Side-chain swaps in a nanobody against TusA

The site on the sulfurtransferase TusA poses a mixed chemical problem. It is made largely of strands, where acidic side chains lie among leucines and a few basic residues, so a binder has to cover nonpolar surface while leaving the neighbouring charges with partners or with water.

Target sequence: MSEAAKVPSVQLNTRGLRCPEPVMMLHQAIRKAKAGDIVEVLATDPSTSWDIPKFCMHLGHELLLKEESLDENSNTEYRYLVQKG

Starting nanobody (VHH) sequence: QVQLQESGGGLVQAGGSLRLSCAASGHTSRLKSMGWFRQAPGKEREFVGAITWSGGSTSYADSVKDRFTISRDNAKNTVYLEMNNLKPEDTAVYYCAASRWLNILGFTELGVAYWGQGTQVTVSS

Structure prediction before any mutation:
């Protein structure tokens, strides 16, 4: 399957950061963005797996992607694509 | 650790074709996708295209859509970039990239875990 590339306008590296910082950074990026802009967030704090979907639902943004992966040390990483509504 | 080795770069005339290869070796069990970026002199590195490790999905930058094809050989841990109808503006160092993310939507440098050293492609007019 071929998909058109979705290019995030902002990429947030929040690996190693803990609640509330990843959601705060996402909030700030979304405030500066235009409707339809995509913000990418990479995170290691598991609280983001609840906080970011909740942020999207409450503020009317679309969560295009929520993905988990393991790094080389078997630690969980999280990836989110959030589109400003 | 994962090592990525590109090959197949070179000089080609405008309108011509070239096939790049990227072989992955080492601890590749966590890789979920691979892709290509390119960097022309004086410009930022830009996304070219990506493929899931399974080969089931591909994604391309608009500038190369319909001219470039990404494929992979599952048995060889190798990804290919077939470049057709090449133009002088395709001149760049092409970098192989590997990611631990399966979804190639928004395949960005931030999500890349491993980079190759790059291979030069020069398209003469």
């Amino acid at each position: 399957m071929s998909e058109a590339a979705k290019v995030p306008s902002v990429q947030l590296n929040t690996r190693g950061l803990r609640c509330p910082e990843p959601v705060m950074m996402l909030h700030q990026a979304i405030r500066k963005a235009k409707a339809g802009d995509i913000v990418e967030v990479l995170a290691t704090d598991p609280s983001t797996s609840w906080d970011i979907p909740k942020f999207c639902m409450h503020l009317g943004h679309e969560l295009l992607l929520k993905e988990e992966s393991l790094d080389e040390n078997s630690n969980t990483e999280y990836r989110y694509l959030v589109q400003k509504g | 650790q994962v090592q990525l080795q590109e090959s197949g770069g070179g000089l080609v005339q405008a309108g011509g074709s070239l096939r790049l290869s990227c072989a992955a070796s080492g601890h590749t069990s966590r890789l979920k996708s691979m892709g290509w970026f390119r960097q022309a002199p004086g410009k930022e590195r830009e996304f070219v295209g990506a493929i899931t490790w399974s080969g089931g999905s591909t994604s391309y930058a608009d500038s190369v859509k319909d001219r470039f094809t990404i494929s992979r050989d599952n048995a060889k841990n190798t990804v290919y970039l077939e470049m057709n109808n090449l133009k002088p503006e395709d001149t760049a160092v092409y970098y192989c990239a590997a990611s631990r993310w399966l979804n190639i939507l928004g395949f960005t440098e931030l999500g890349v875990a491993y980079w190759g050293q790059g291979t030069q492609v020069t398209v003469s007019s």

Nothing here is measured: every structure and outcome is a computed prediction. Numbering runs sequentially along each chain and follows no antibody scheme.

The starting nanobody meets the target mainly through its CDR3 loop, with support from its Arg30 in CDR1 and Thr58 in CDR2. Each trial makes swaps in the best binder so far, called the parent.

Trial 1. Consider Thr58 to Tyr with Leu110 to Tyr, which is predicted to worsen binding greatly. In the parent, Thr58 pairs its backbone with that of target Glu3, while Leu110 in CDR3 rests on target Gln11, Asn13 and Leu42. The variant has no reliable docked structure. A phenol ring may be too bulky for the leucine's seat, but either swap could be responsible. The starting design remains the parent.

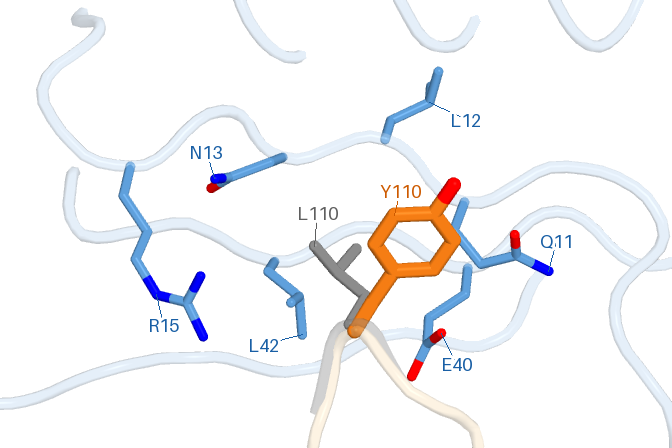
Leu110 to Tyr near target Gln11, Asn13 and Leu42, with the old side chain gray, the new one orange and target residues blue. In every panel, a dashed line is a polar contact in that particular model; the text goes by what most predictions agree on, which may be fewer bonds.

Trial 2. As long as Ser59 to Asn and Trp101 to Tyr are included, the binder is expected to fall far short of the parent. Ser59 in CDR2 only grazes the target. Trp101 in CDR3 lies against target Leu42, Glu67, Glu68, Ser69, Glu77, Tyr78 and Arg79. Tyrosine might bury its hydroxyl without a partner there, though the variant cannot be placed with enough confidence to check. Neither swap is kept.

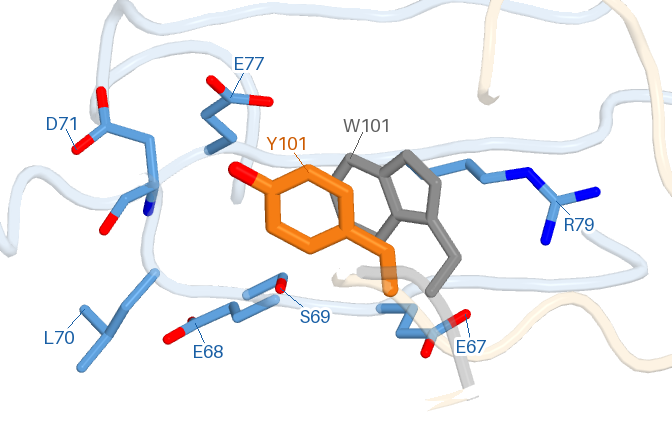
Trp101 to Tyr, overlaid on the parent's pose, with target Glu67, Ser69, Glu77 and Arg79.

Trial 3. Ser59 to Ile, Arg100 to Ser and Gly111 to Thr render the binder much less potent in the prediction. Ile59 gains contact with target Ala5, and Thr111 in CDR3 with target Arg79. Ser100, also in CDR3, keeps a backbone hydrogen bond to target Ser69 but loses arginine's hold on target Leu70 and Asp71. The binder's Arg30 also shifts, giving up its bond to target Ser74. Removing a long cation beside an acidic stretch plausibly outweighs the new contacts. The parent stays.

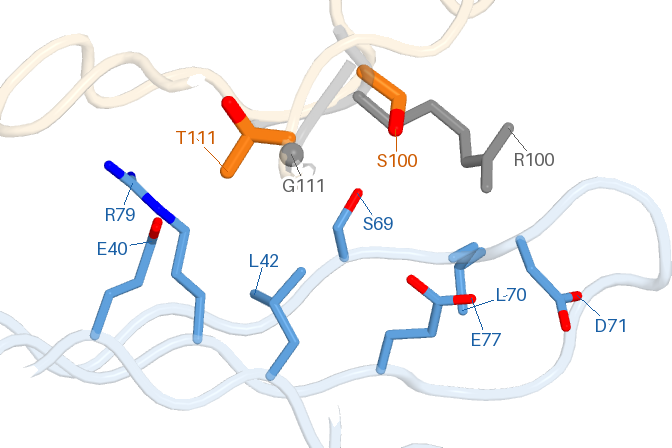
Arg100 to Ser and Gly111 to Thr, with target Ser69, Leu70, Asp71 and Arg79.

Trial 4. Under Trp101 to Phe and Leu105 to Met, predicted affinity goes up. Phe101 touches the same target residues as tryptophan. Met105 in CDR3, like leucine, lies against target Lys6 and Leu81 and bonds through its backbone to target Arg79. The unchanged contacts do not explain the gain, although flexible methionine may settle more easily than branched leucine. Both swaps pass into the new parent.

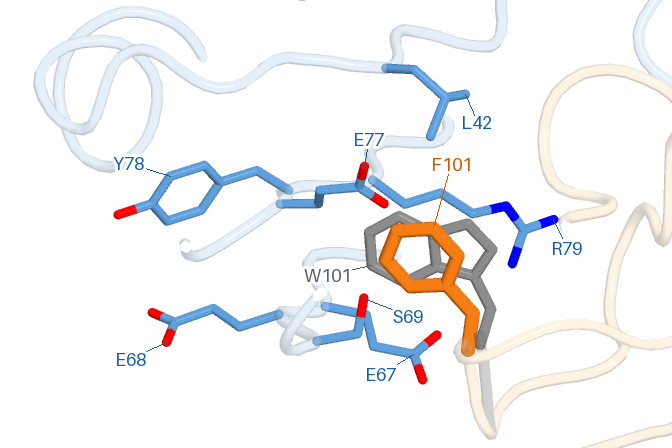
Trp101 to Phe, with target Leu42, Glu67, Tyr78 and Arg79.

Trial 5. Following Arg100 to Val and Gly111 to Arg, the target is predicted to be bound far more weakly. The parent's Arg100 forms a salt bridge with target Glu77, which valine cannot make. Gly111 sits just within reach of target Arg15, so arginine there could add both crowding and repulsion. No dependable pose emerges to test either idea, and both swaps are dropped.

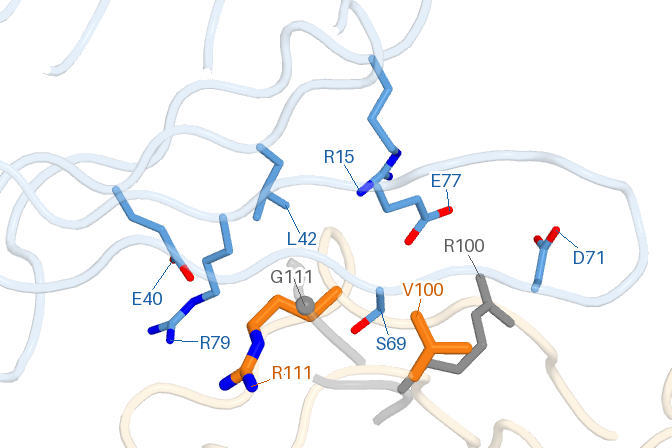
Arg100 to Val and Gly111 to Arg, with target Arg15, Asp71, Glu77 and Arg79.

Trial 6. Carrying Arg30 to Tyr and Thr108 to Ile, the binder is severely impaired in modelled binding. The parent's Arg30 hydrogen-bonds to target Ser74 and the backbone of target Asp71. Thr108 in CDR3 nestles against target Pro8 and Gln11 and hydrogen-bonds to target Glu40. Isoleucine lacks the hydroxyl, and tyrosine lacks arginine's several donors, so polar anchors may go at both places. The variant's placement is uncertain, and the parent stands.

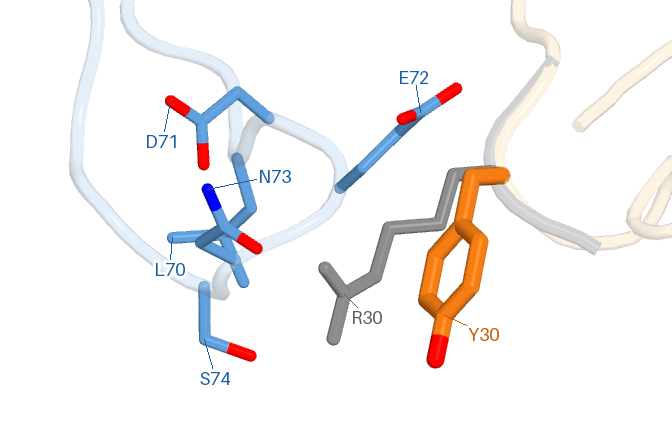
Arg30 to Tyr, overlaid on the parent's pose, with target Leu70, Asp71 and Ser74.

Trial 7. Consider Arg100 to Met with Met105 back to Leu, which sharply weakens predicted binding. Met100 lies along target Asp71 and Glu72, but the salt bridge to target Glu77 and the bond to target Leu70 disappear. Leu105 keeps target Leu81 and trades target Lys6 for Leu64. Since leucine is tolerated in the starting design, the lost charge seems the larger cost. Both swaps are set aside.

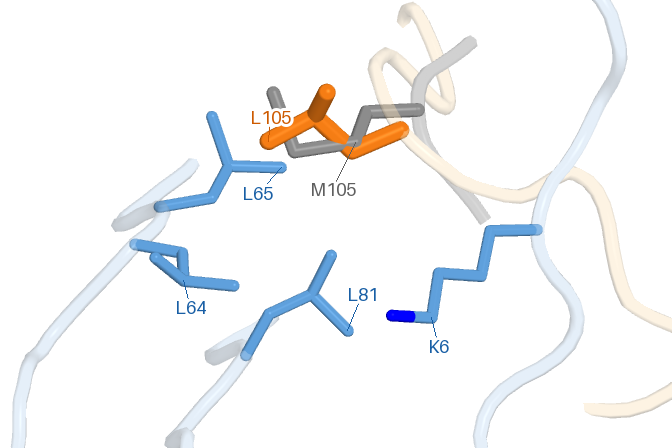
Met105 to Leu, with target Lys6, Leu64 and Leu81.

Trial 8. With Ser57 to Glu, Phe101 to Asp and Glu109 to Asp included, the binder is expected to underperform the parent badly. Neither Ser57 in CDR2 nor Glu109 in CDR3 has a lasting target contact, which points toward position 101. Aspartate removes the ring and would bring negative charge beside target Glu67 and Glu77. The prediction finds no convincing complex, and the parent is retained.

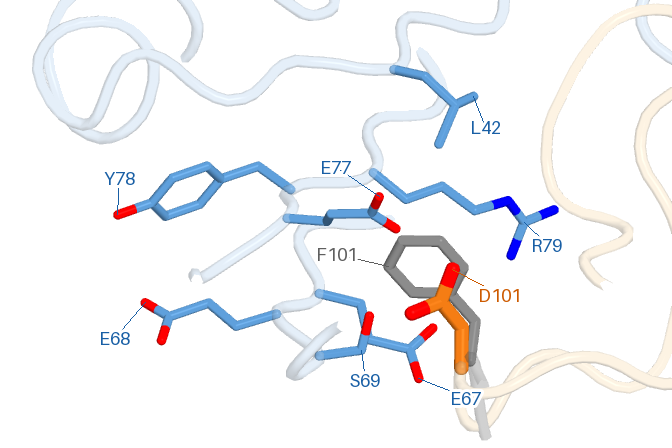
Phe101 to Asp, overlaid on the parent's pose, with target Glu67, Glu77 and Arg79.

Trial 9. Phe101 to Leu and Gly106 to Asp are predicted to render the binder far less potent. Leucine is nonpolar but offers no flat face to the target's strands. Gly106 in CDR3 bonds through its backbone to target Arg79, and a carboxylate so close to the surface may be costly to bury. With no trustworthy pose, both remain possible causes. Neither swap goes forward.

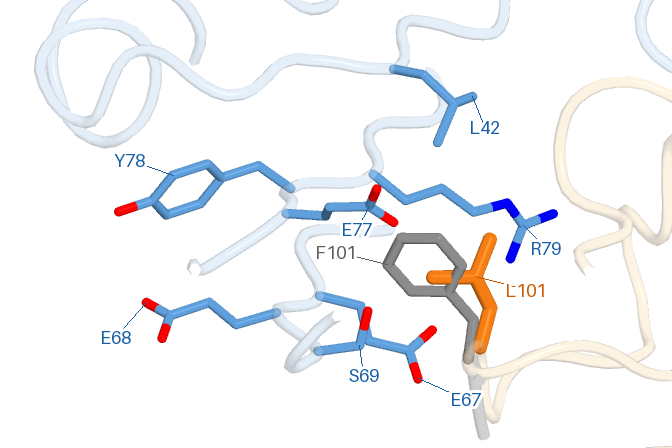
Phe101 to Leu, overlaid on the parent's pose, with target Leu42, Tyr78 and Arg79.

Trial 10. Under Phe101 to Tyr and Thr108 to Leu, computed affinity drops steeply. The pair adds a hydroxyl to the closely packed ring and removes the one suited to target Glu40. The variant has no settled binding mode. This echoes trials 2 and 6, although neither change is ever tested alone. The parent is unchanged.

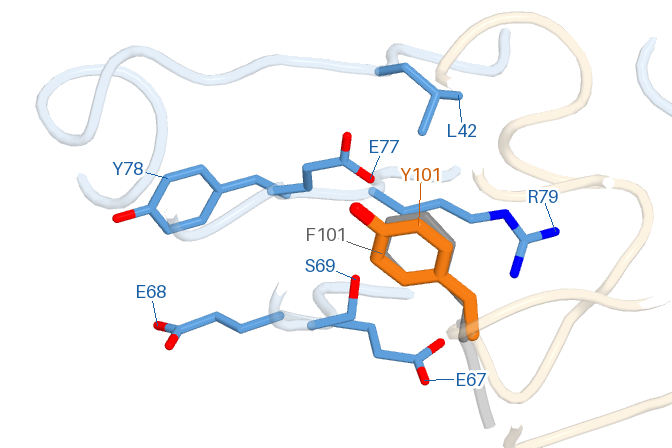
Phe101 to Tyr, overlaid on the parent's pose, with target Glu67, Ser69 and Glu77.

Trial 11. Following Arg30 to Leu, Arg100 to Phe and Leu102 to Ile, the target is expected to be held much less well. Leu102 in CDR3 bonds to target Glu67 through its backbone, which isoleucine could also do. The likelier harm is the removal of both cations facing the acidic stretch around target Asp71 and Glu77. The new contacts cannot be modelled reliably, and the swaps are discarded.

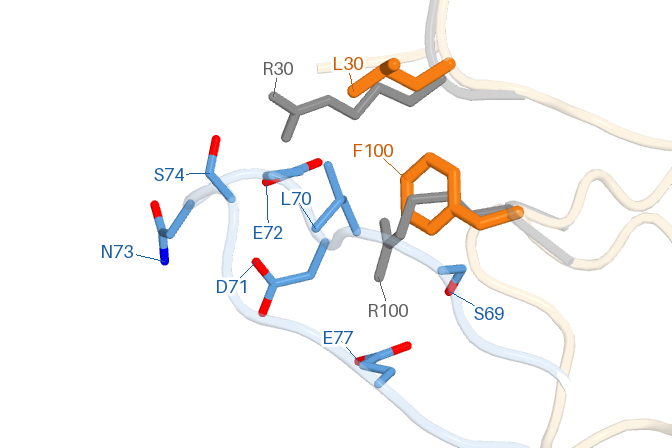
Arg30 to Leu and Arg100 to Phe, overlaid on the parent's pose, with target Asp71, Ser74 and Glu77.

Trial 12. Carrying Met105 to Tyr and Thr108 to Leu, the binder is greatly weakened in the prediction. Tyr105 still touches target Leu81 but loses target Lys6. Leu108 keeps only target Gln11, losing target Pro8 and the hydrogen bond to target Glu40. The binder's Phe101 also comes away from target Leu42 and Glu68, which suggests that the larger side chains unseat the loop. The parent stays.

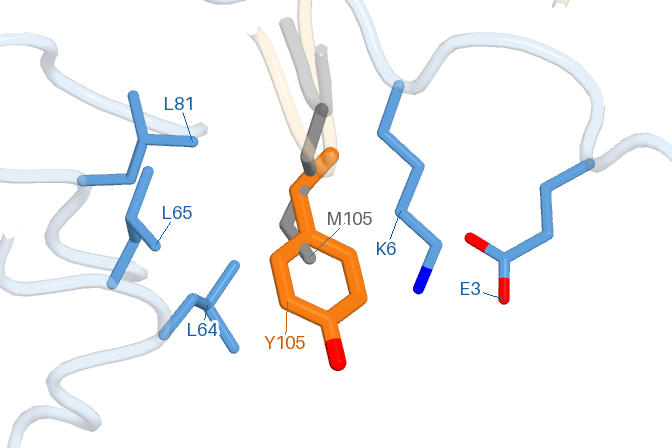
Met105 to Tyr, with target Lys6, Leu65 and Leu81.

Trial 13. Consider Ser57 to Gly with Leu102 to Trp, which makes modelled binding much worse. Gly57 merely brushes target Met1, and Trp102 preserves the backbone bond to target Glu67 while its ring gains no steady partner. These contacts do not account for the loss. Neither swap is kept.

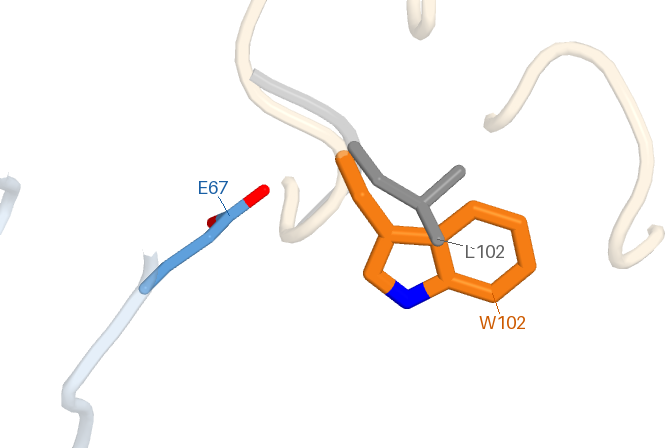
Leu102 to Trp, with target Glu67.

Trial 14. As long as Ser59 to Val, Phe101 to Asp and Gly111 to Asp are present together, the binder is predicted to trail the parent by a wide margin. In the parent, Ser59 only skims target Glu3, as Gly111 does target Arg15, whereas Phe101 is extensively packed. As in trial 8, suspicion falls on replacing the ring with an acid among target glutamates. No credible pose results, and the parent remains.

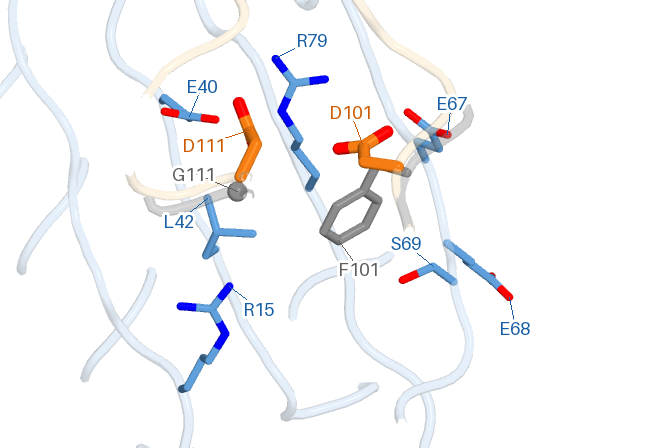
Phe101 to Asp and Gly111 to Asp, overlaid on the parent's pose, with target Arg15, Glu40, Glu67 and Arg79.

Trial 15. Lys32 to His, Phe101 back to Trp and Gly106 to Ala render the binder more potent in the prediction. Position 32 in CDR1 has no steady target contact before or after, and Trp101 covers the same residues as phenylalanine. Ala106 keeps the backbone bond to target Arg79 and adds contact with target Pro8 and Leu81, so its methyl may fill a small nonpolar gap. The binder's Ser59 and Tyr60 also gain bonds to the backbone of target Ala5, while a few hydrogen bonds elsewhere are lost. No single swap can take the credit, and all three enter the new parent.

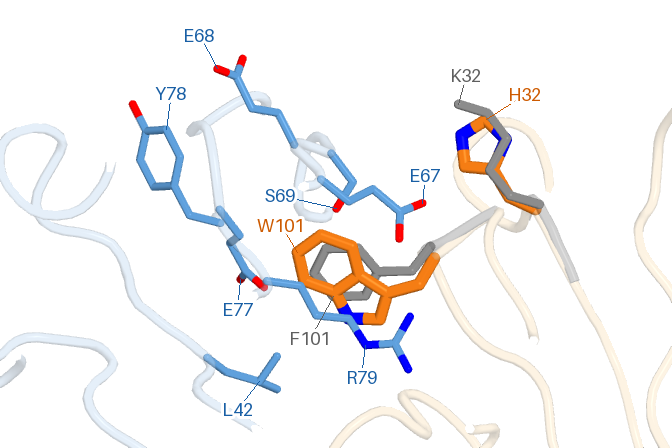
Phe101 to Trp and Lys32 to His, with target Leu42, Glu67, Glu68 and Arg79.

Trial 16. Under Leu102 to Arg and Gly111 to Asp, predicted affinity rises. Arg102 retains the backbone bond to target Glu67, and its charge may suit the acidic surroundings. Where glycine only grazes target Leu42, Asp111 forms a salt bridge with target Arg79, though it also approaches the like charge of target Glu40. The attraction seems to outweigh the repulsion, which further implicates Asp101 in trial 14. Both swaps are kept, their separate effects unknown.

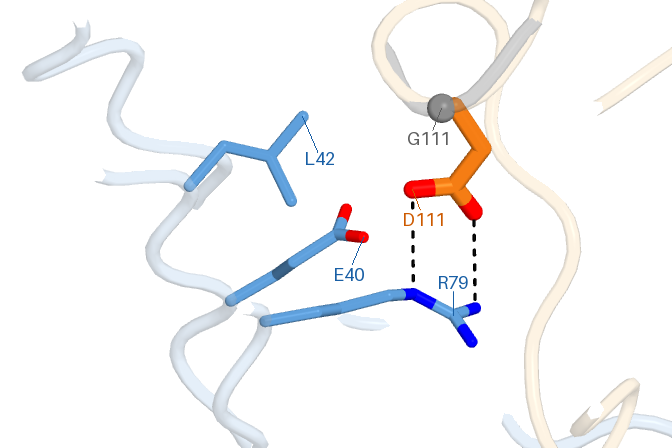
Gly111 to Asp, with target Glu40, Leu42 and Arg79.

The design from trial 16 is the best overall and is predicted to bind far better than the start, with a confidently modelled interface. It carries Lys32 to His, Leu102 to Arg, Leu105 to Met, Gly106 to Ala and Gly111 to Asp.

Final sequence: QVQLQESGGGLVQAGGSLRLSCAASGHTSRLHSMGWFRQAPGKEREFVGAITWSGGSTSYADSVKDRFTISRDNAKNTVYLEMNNLKPEDTAVYYCAASRWRNIMAFTELDVAYWGQGTQVTVSS

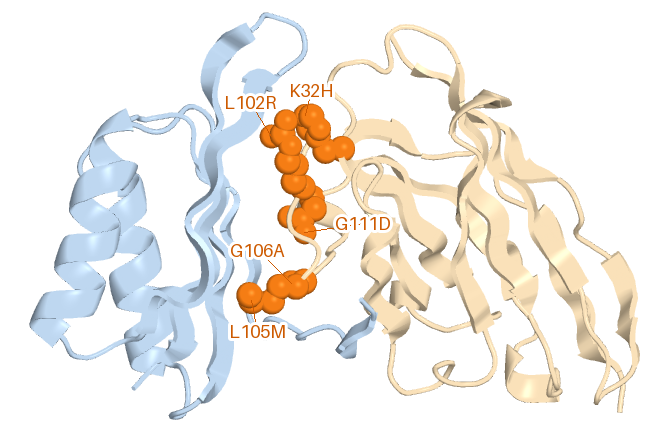
The final complex, with the target pale blue, the binder pale orange and side chains that differ from the start as orange spheres.

Because the swaps come in groups, preferences at single positions are inferences. The predictions favor a CDR3 built around Trp or Phe at binder position 101, spread over the target's strands, with binder Arg30 and Arg100 facing the acidic stretch around target Asp71. Further along the binder's loop they favor flexible, nonpolar Met105, small Ala106, a Thr108 hydroxyl for target Glu40, aliphatic Leu110, and Asp111 paired with target Arg79. Backbone hydrogen bonds complete the interface, from binder residues 58 to 60 to the target's N-terminal segment, and from binder Arg102 and Asn103 to target Glu67. The predictions disfavor designs that give up Arg30 or Arg100, put Asp, Leu or Tyr at 101, place an acid at 106, replace Thr108 with a larger nonpolar residue, or bring bulky rings to 102, 105 or 110.